# A minibinder against a bacterial Roadblock/LC7 domain-containing protein

The binder covers a largely hydrophobic surface of this Roadblock/LC7 domain-containing protein, edged with charged residues. In the starting design, an 83-residue minibinder, helix 1 lies across the target's N-terminal region and core, while helices 2 and 3 hold its C-terminal segment.

Target sequence: MNKGGMVIPEEGFSEINEVLDNLLERSSSECAFLVDKSGQLISMRGDMDKVDSAAFASLSAGNFAATSELAKLIGEEEFSVLFHEGDTESIHISIVARNIIMVIVFRTDETSLGLVRLEMKKTIKELIKLFKDLNEKSKKEKGKKQFNDSFTKSLDDEIDNLFKDKG

Starting binder: SSEEQRIAFALILMRQPIEDAVEAFKAEEEAIDDDGDDEAREEWEERVKRTIRPLMRDAAYLGLSESHAYQLFLEFKRLLFAR

A model of the two together, with the target as the first chain:
């Protein structure tokens, strides 16, 4: 079966990649990862030879999850930024959305934490706006594509009964 | 990029509004439960259904499989009824 209705995600994916490319250029950084909290890689831009991207995405998500639990112990809901400093390579992790983190890798002799942090903050705002705009565009076009009728009915039945088992 | 990345992006577009809705609904639920208002509870339950139903349909437009859409619905239920 054809992908049916995949045009908008593909267009938005290109726009995300452009935003990440601009981040790398403006911050003089090596690579950037957009990762969901389950550890799935959403996008990666930059020097692909340096990192095993799938492993890096998974470990970054695990790191974020662990530090979110640490934050709760001191009364925070979560930390919005994590920074891991190496001798030559550093990693900056920031929240983009509730389930999405962005990870940037940079060399301390090519850029500074201050510049990276500034550009990541701008980029996060750009990504949030992009997600909102893509969501609104999707709503305007959603009437043209549907799941199979049998699945739709089954799901609607589950929704209708959402609160009945706990009555 | 790969099919996996395209699917991951579509899931981003779906998860954000789902989780935003859950957060808002759980805050409203706490206020309703403190007051013990049965009518408000029923209205809240109907708003939940009215909100999630079109969100699940958006998954089809974004090209997600029925399996992924069902996983999103199960995630919605888990978050809504957690704690």
């Amino acid at each position: 079966m054809n992908k049916g209705g995949m045009v908008i995600p593909e267009e938005g994916f290109s726009e995300i990649n452009e935003v990440l490319d601009n981040l790398l250029e403006r911050s003089s950084s090596e690579c950037a990862f957009l990762v969901d909290k389950s550890g799935q890689l959403i996008s990666m831009r930059g020097d692909m030879d340096k990192v095993d991207s799938a492993a890096f995405a998974s470990l970054s998500a695990g790191n974020f999850a662990a530090t979110s639990e640490l934050a709760k112990l001191i009364g925070e809901e979560e930390f919005s930024v994590l920074f891991h400093e190496g001798d030559t390579e550093s990693i900056h992790i920031s929240i983009v959305a509730r389930n999405i983190i962005m990870v940037i890798v940079f060399r301390t002799d090519e850029t500074s934490l201050g510049l990276v942090r500034l550009e990541m903050k701008k980029t996060i705002k750009e990504l949030i706006k992009l997600f909102k705009d893509l969501n609104e565009k999707s709503k305007k076009e959603k009437g043209k594509k549907q799941f199979n009728d049998s699945f739709t009915k089954s799901l609607d039945d589950e929704i209708d009964n959402l609160f009945k088992d706990k009555g | 990029s790969s099919e996996e990345q395209r699917i991951a992006f579509a899931l981003i577009l779906m998860r954000q509004p789902i989780e935003d809705a859950v957060e808002a609904f759980k805050a409203e639920e706490e206020a309703i439960d403190d007051d013990g208002d049965d009518e408000a509870r029923e209205e809240w339950e109907e708003r939940v259904k009215r909100t999630i139903r079109p969100l699940m349909r958006d998954a089809a437009y974004l090209g997600l499989s029925e399996s992924h859409a069902y996983q999103l619905f199960l995630e919605f239920k888990r978050l809504l009824f957690a704690r």

All structures and binding effects here are computed rather than measured, and may be mistaken. Each variant is built on the running best and compared with it.

## Helix 2 and the neighbouring face of helix 1

There is reason to expect that Arg15→Lys + Ala60→His makes binding weaker. Lysine keeps the salt bridge to target Asp36, and histidine adds hydrogen bonds to the backbone of target Gly4 and Gln146. However, binder Arg53 and Arg57 lose contacts with target Asp156, so the larger residue may displace helix 2. Neither change is kept.

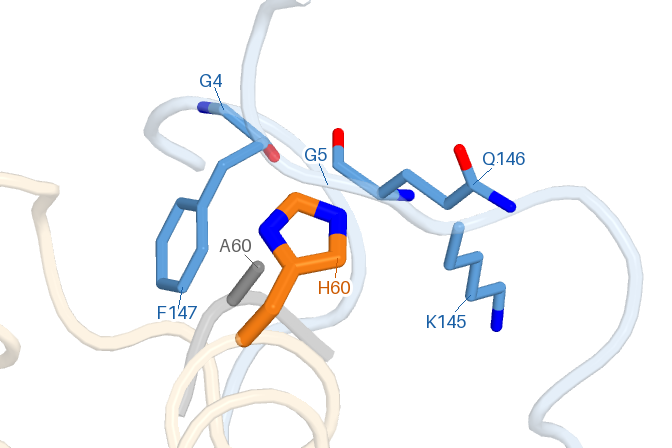
Ala60→His near target Gly4, Gln146 and Phe147, with the old side chain gray, the new one orange and target residues blue. The close-ups each come from a single predicted structure, whose polar contacts are dashed; the text follows the consensus of the predictions, so the two can differ.

When Leu62→Met is introduced, the predicted complex is about as tight as before. The side chain trades target Pro9 for Ile8, apparently an even exchange of nonpolar contacts. The starting design remains the running best.

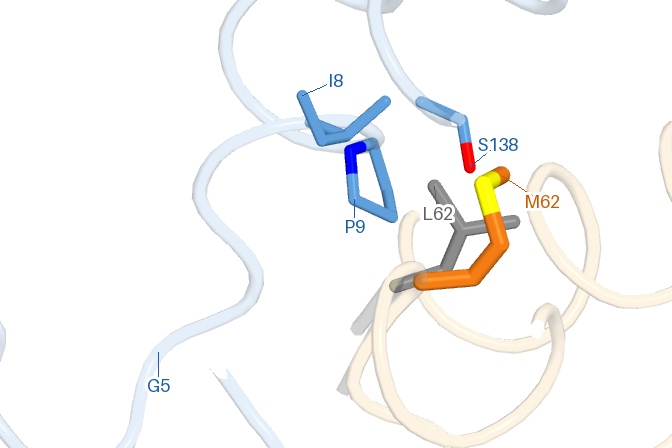
Leu62→Met beside target Ile8 and Pro9.

When you put Gln5→Lys + Asp58→Tyr into the binder, predicted affinity falls. Lysine still meets target Phe13, but tyrosine gives up the aspartate's salt bridge to target Lys142 and finds no lasting partner. The missing charge pair is a plausible cost, though the two changes are not separated.

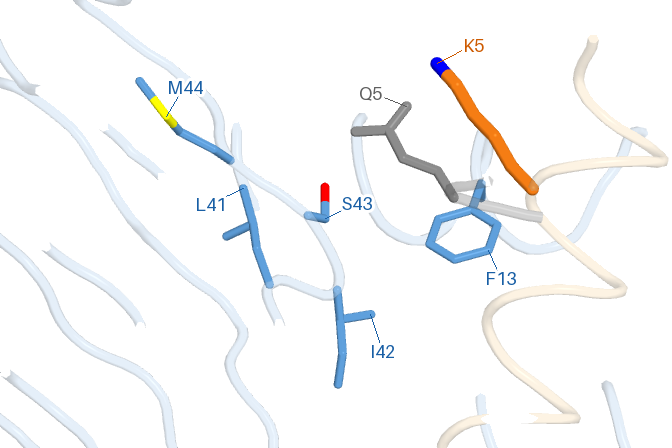
Gln5→Lys with target Phe13, Leu41 and Ile42.

The Phe9→Leu + Tyr61→Asn variant, modelled with the target, is seemingly a stronger binder. Leucine retains target Phe13 and Ile16 while releasing Pro9, Gly12 and Leu134. Asparagine leaves the tyrosine's site around target Glu141 and hydrogen-bonds to the backbone of Lys145. Smaller side chains may let the helices settle better, but neither earns the credit alone. Both are carried forward.

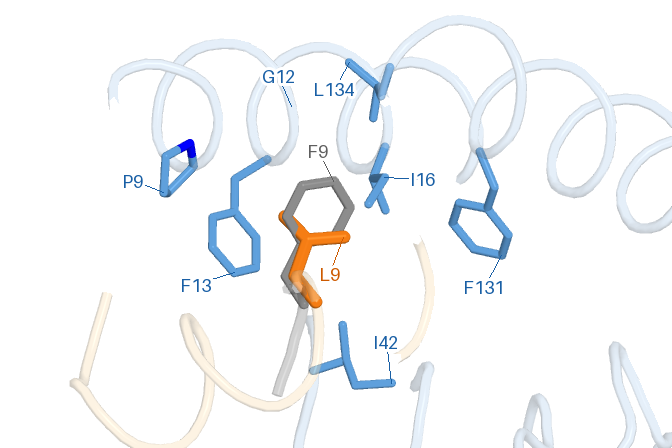
Phe9→Leu among target Pro9, Phe13, Ile16 and Leu134.

## The target's C-terminal segment and the edge by Phe13

Swap in Glu4→Val + Val48→Gly and the design ends up a weaker binder in the prediction. Position 4 only grazes target Gln40 either way, whereas glycine removes the contact with target Phe163. Glycine also tends to destabilize helices, which may add to the cost.

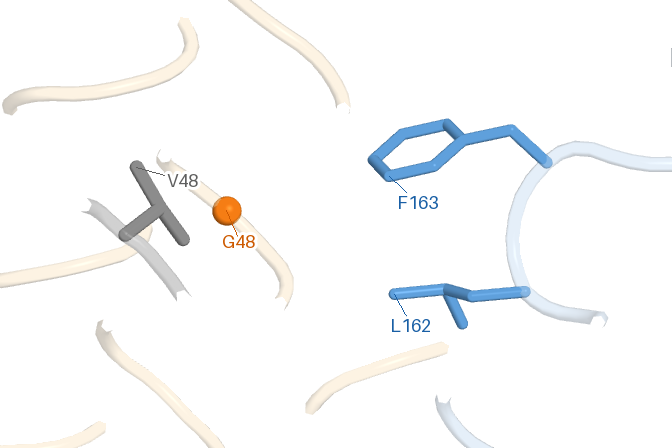
Val48→Gly near target Leu162 and Phe163.

Under Gln5→Phe, computed affinity moves downward. Glutamine touches target Phe13 and Ile42 and hydrogen-bonds to the Ile42 backbone. The ring keeps only Phe13 and cannot form that bond, suggesting that extra hydrophobic bulk is a poor substitute for the slender amide.

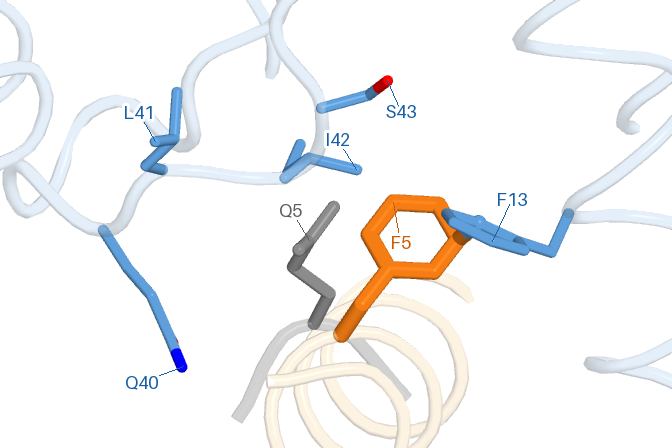
Gln5→Phe beside target Phe13 and Ile42.

There is reason to expect that Gly63→His + Glu66→Ala weakens binding. Histidine gains contacts with target Gly5 and Met6. Alanine stays against target Phe147 and Phe151 but loses the glutamate's hydrogen bonds to Asn148. Either that loss or the replacement of a flexible loop glycine could be responsible.

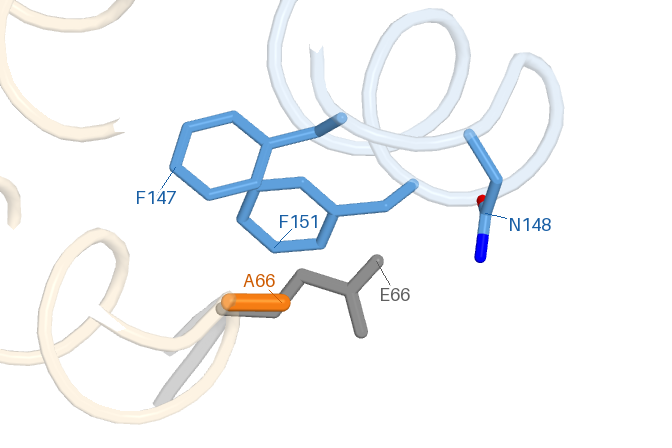
Glu66→Ala with target Phe147, Asn148 and Phe151.

When Ala59→Glu is introduced, the modelled complex is weaker. Both residues rest against target Phe147, but a carboxylate is costly to shield from water beside a nonpolar ring. Binder Asn61 also loses its hydrogen bond to the backbone of target Lys145, which may contribute.

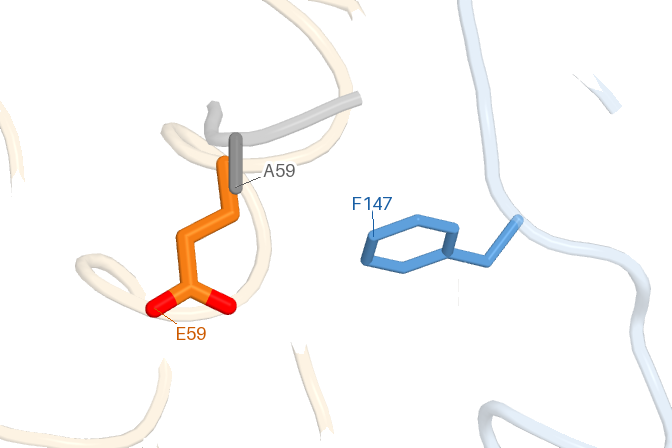
Ala59→Glu next to target Phe147.

## Helix 1 against the target's core

When you put Ser1→Lys + Leu9→Arg into the binder, predicted affinity falls sharply. Position 1 has no stable partner before or after. Arginine keeps target Phe13 but loses Ile16, and binder Gln5 comes away from target Phe13 and Ile42. A charge in this hydrophobic patch is the likelier cause.

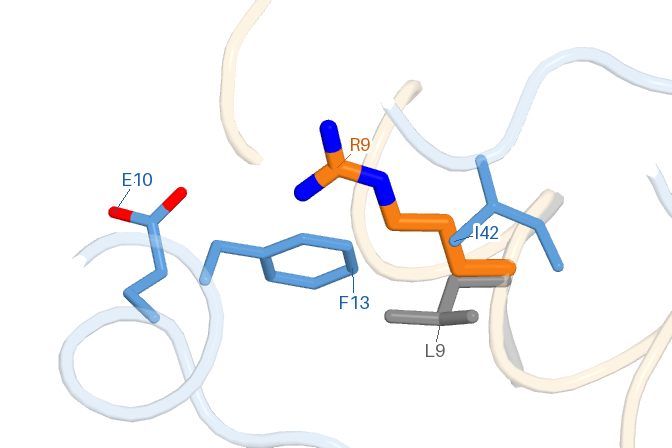
Leu9→Arg near target Glu10, Phe13 and Ile42, with the old binder laid onto the new pose.

Swap in Ile12→Ala and the design is predicted to end up a stronger binder. Alanine keeps target Ile100 and gives up Ile42. The lost contact does not explain the gain, but removing a branched side chain may ease crowding, and alanine suits a helix well. This variant becomes the running best.

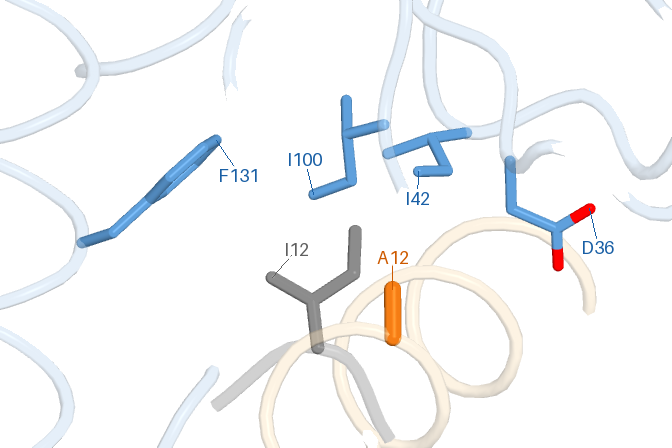
Ile12→Ala among target Ile42, Ile100 and Phe131.

The Leu9→Thr variant, modelled with the target, is seemingly a much weaker binder. Leucine now spans target Phe13, Ile16 and Ile42, while threonine reaches only Phe13, and binder Gln5 loses its nonpolar contacts too. Threonine is probably too short and polar for this site.

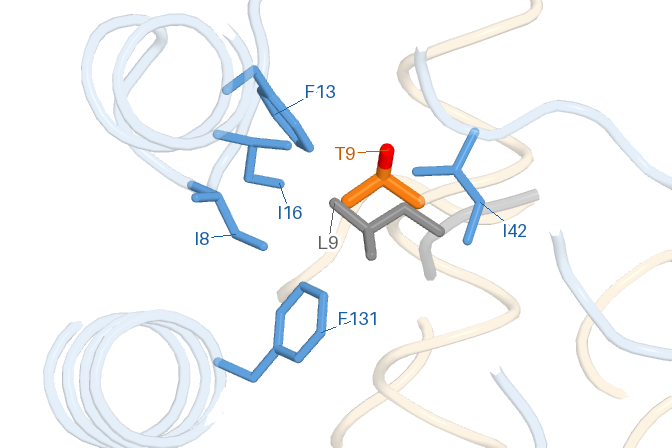
Leu9→Thr with target Phe13, Ile16 and Ile42.

Under Gln5→Ile + Phe81→Trp, computed affinity moves steeply downward. Isoleucine meets target Phe13 and Ile42 just as glutamine does. Tryptophan keeps target Leu162 but exchanges Phe163 for Lys166, and binder Lys77 gains a salt bridge to target Glu158. Losing the amide or the aromatic pairing may matter, though the contacts hardly explain so large a drop.

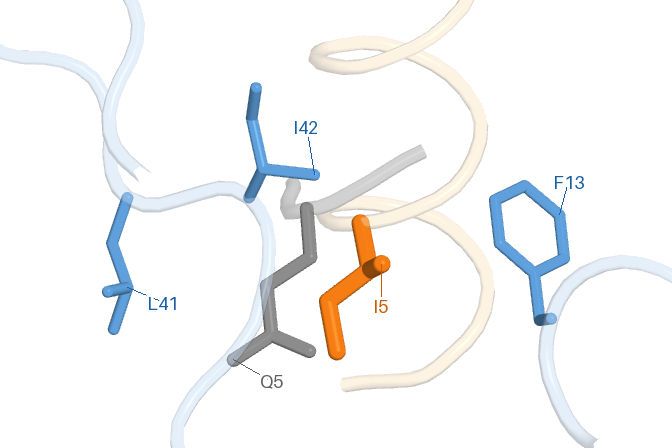
Gln5→Ile beside target Phe13, Leu41 and Ile42.

There is reason to expect that Gln5→Arg + Leu13→Ala makes binding weaker. Arginine adds a contact with target Leu41, but alanine only brushes target Phe131, where leucine sits snugly. Salt bridges from binder Arg15 to target Asp36 and from binder Asp20 to target Arg98 also disappear. Poorer hydrophobic filling may contribute, but neither change is tested alone.

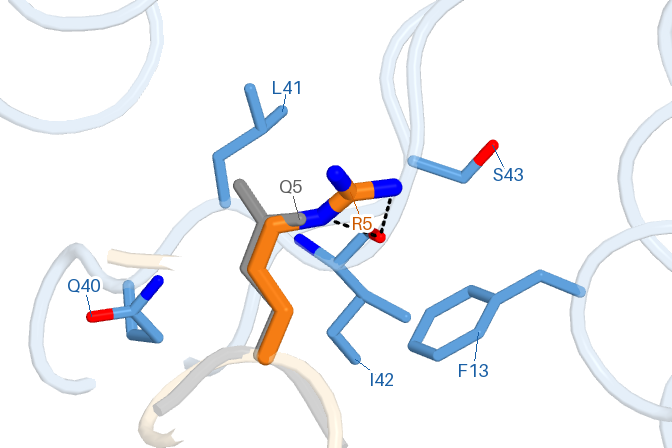
Gln5→Arg near target Phe13, Leu41 and Ile42.

When Ala8→Lys is introduced, the predicted complex is far weaker. Alanine nestles against target Ile42, whereas lysine instead hydrogen-bonds to target Gln40, and binder Leu9 loses target Ile16. The long, charged side chain seems to disturb the seating of helix 1 more than a new bond can repay.

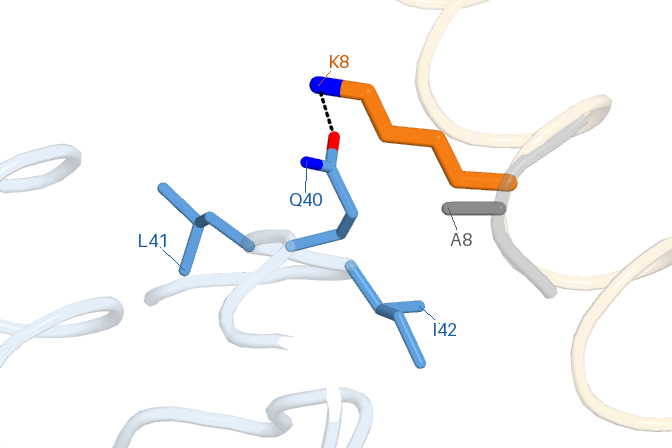
Ala8→Lys with target Gln40, Leu41 and Ile42.

## Around target Phe147, Arg98, Phe163 and Ile100

When you put Ala59→Arg into the binder, expected affinity falls. Arginine makes only glancing contact with target Phe147, against which alanine fits closely. Since glutamate also fares worse here, the preference is probably for a small nonpolar residue over either charge.

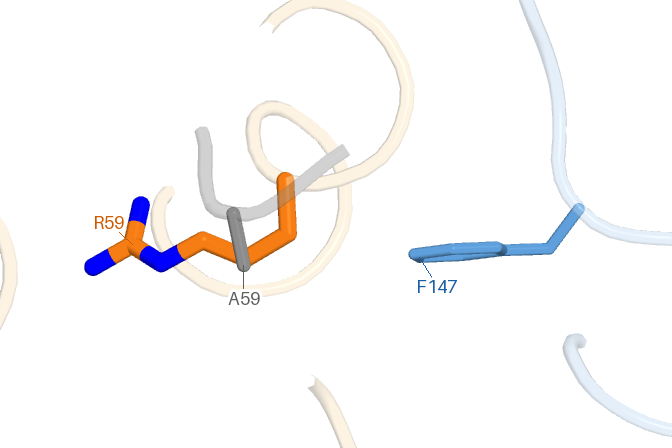
Ala59→Arg next to target Phe147.

Under Asp20→Glu, computed affinity moves upward. The longer side chain lies against target Arg98 but no longer forms a salt bridge with it. Farther away, binder Arg6 gains contacts with target Val7 and Ile8, while binder Arg15 loses its bridge to target Asp36. The local contacts do not explain the gain, which may reflect a shift of helix 1. The change is carried forward.

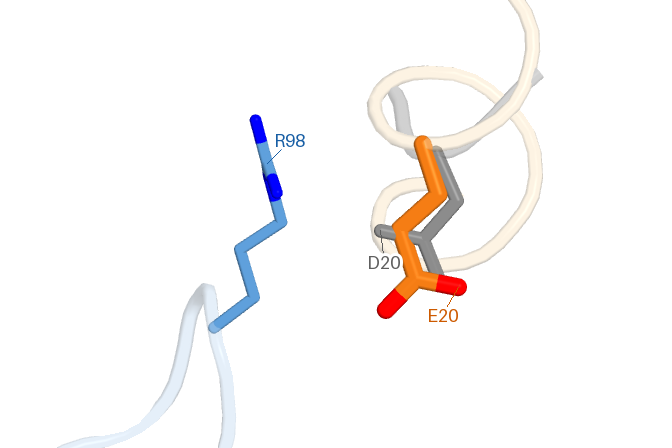
Asp20→Glu beside target Arg98.

The Phe81→Val variant, modelled with the target, seemingly binds much like the running best. Valine loses the ring's contacts with target Leu162 and Phe163, while binder Arg15 regains its bridge to target Asp36. The ring may be dispensable, or the effects may cancel. Phe81 stays.

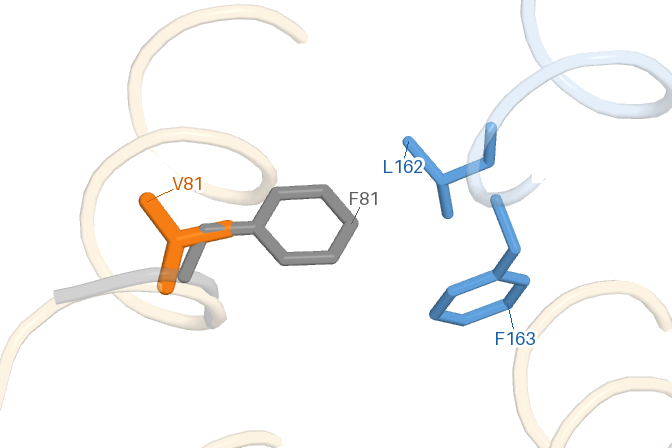
Phe81→Val near target Leu162 and Phe163.

Swap in Ala12→Val and the design is predicted to end up a much weaker binder. Valine keeps target Ile100 and adds Phe131, but binder Arg6 and Ile7 lose contacts with the target's Val7–Ile8 stretch. Isoleucine also trails alanine here, so branching close to the backbone may prevent helix 1 from seating well.

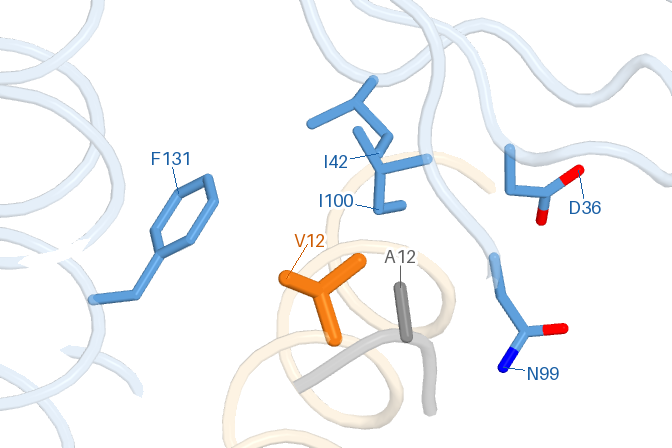
Ala12→Val among target Ile42, Ile100 and Phe131.

## The whole interface

The overall best design carries Phe9→Leu + Ile12→Ala + Asp20→Glu + Tyr61→Asn. It is predicted to bind far better than the start, and its interface is modelled with confidence.

Final binder: SSEEQRIALALALMRQPIEEAVEAFKAEEEAIDDDGDDEAREEWEERVKRTIRPLMRDAANLGLSESHAYQLFLEFKRLLFAR

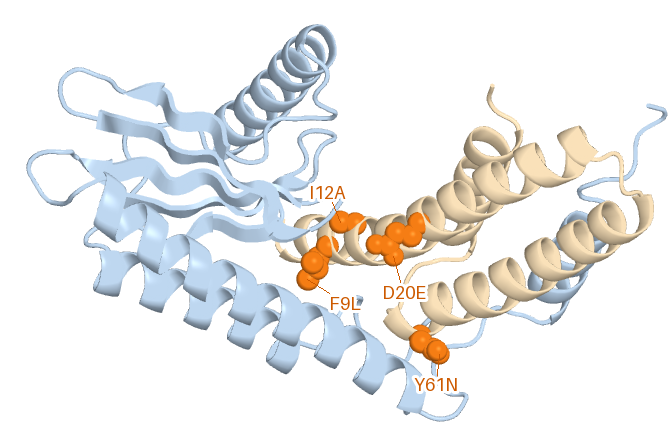
The final complex, with the target pale blue, the binder pale orange and side chains that differ from the start as orange spheres.

On binder helix 1, the predictions favor a compact nonpolar face: leucine at 9 for target Phe13 and Ile42, leucine at 13 for target Phe131, and alanine at 8 and 12. Glutamine is favored at 5, although only its replacement by phenylalanine is tested alone. Binder glutamates at 19, 20 and 23 flank target Arg98.

On helices 2 and 3, the favored design surrounds target Leu155, Ile159 and Phe163 with hydrophobic residues, including binder Val48, Ile52, Met56 and Phe73. Binder Arg53 pairs with target Asp156 and Asp160, and binder Glu66 hydrogen-bonds to target Asn148. These roles rest mainly on the modelled structure. Alanine suits binder position 59, asparagine at 61 is supported only together with Leu9, and positions 62 and 81 tolerate methionine and valine respectively.

The predictions argue against long charged side chains at binder positions 8 and 59, polar ones at 9, branched ones at 12, and probably glycine at 48. Added contacts alone are a poor guide, since a small residue that lets the helix sit well can be favored over a larger one that touches more of the target.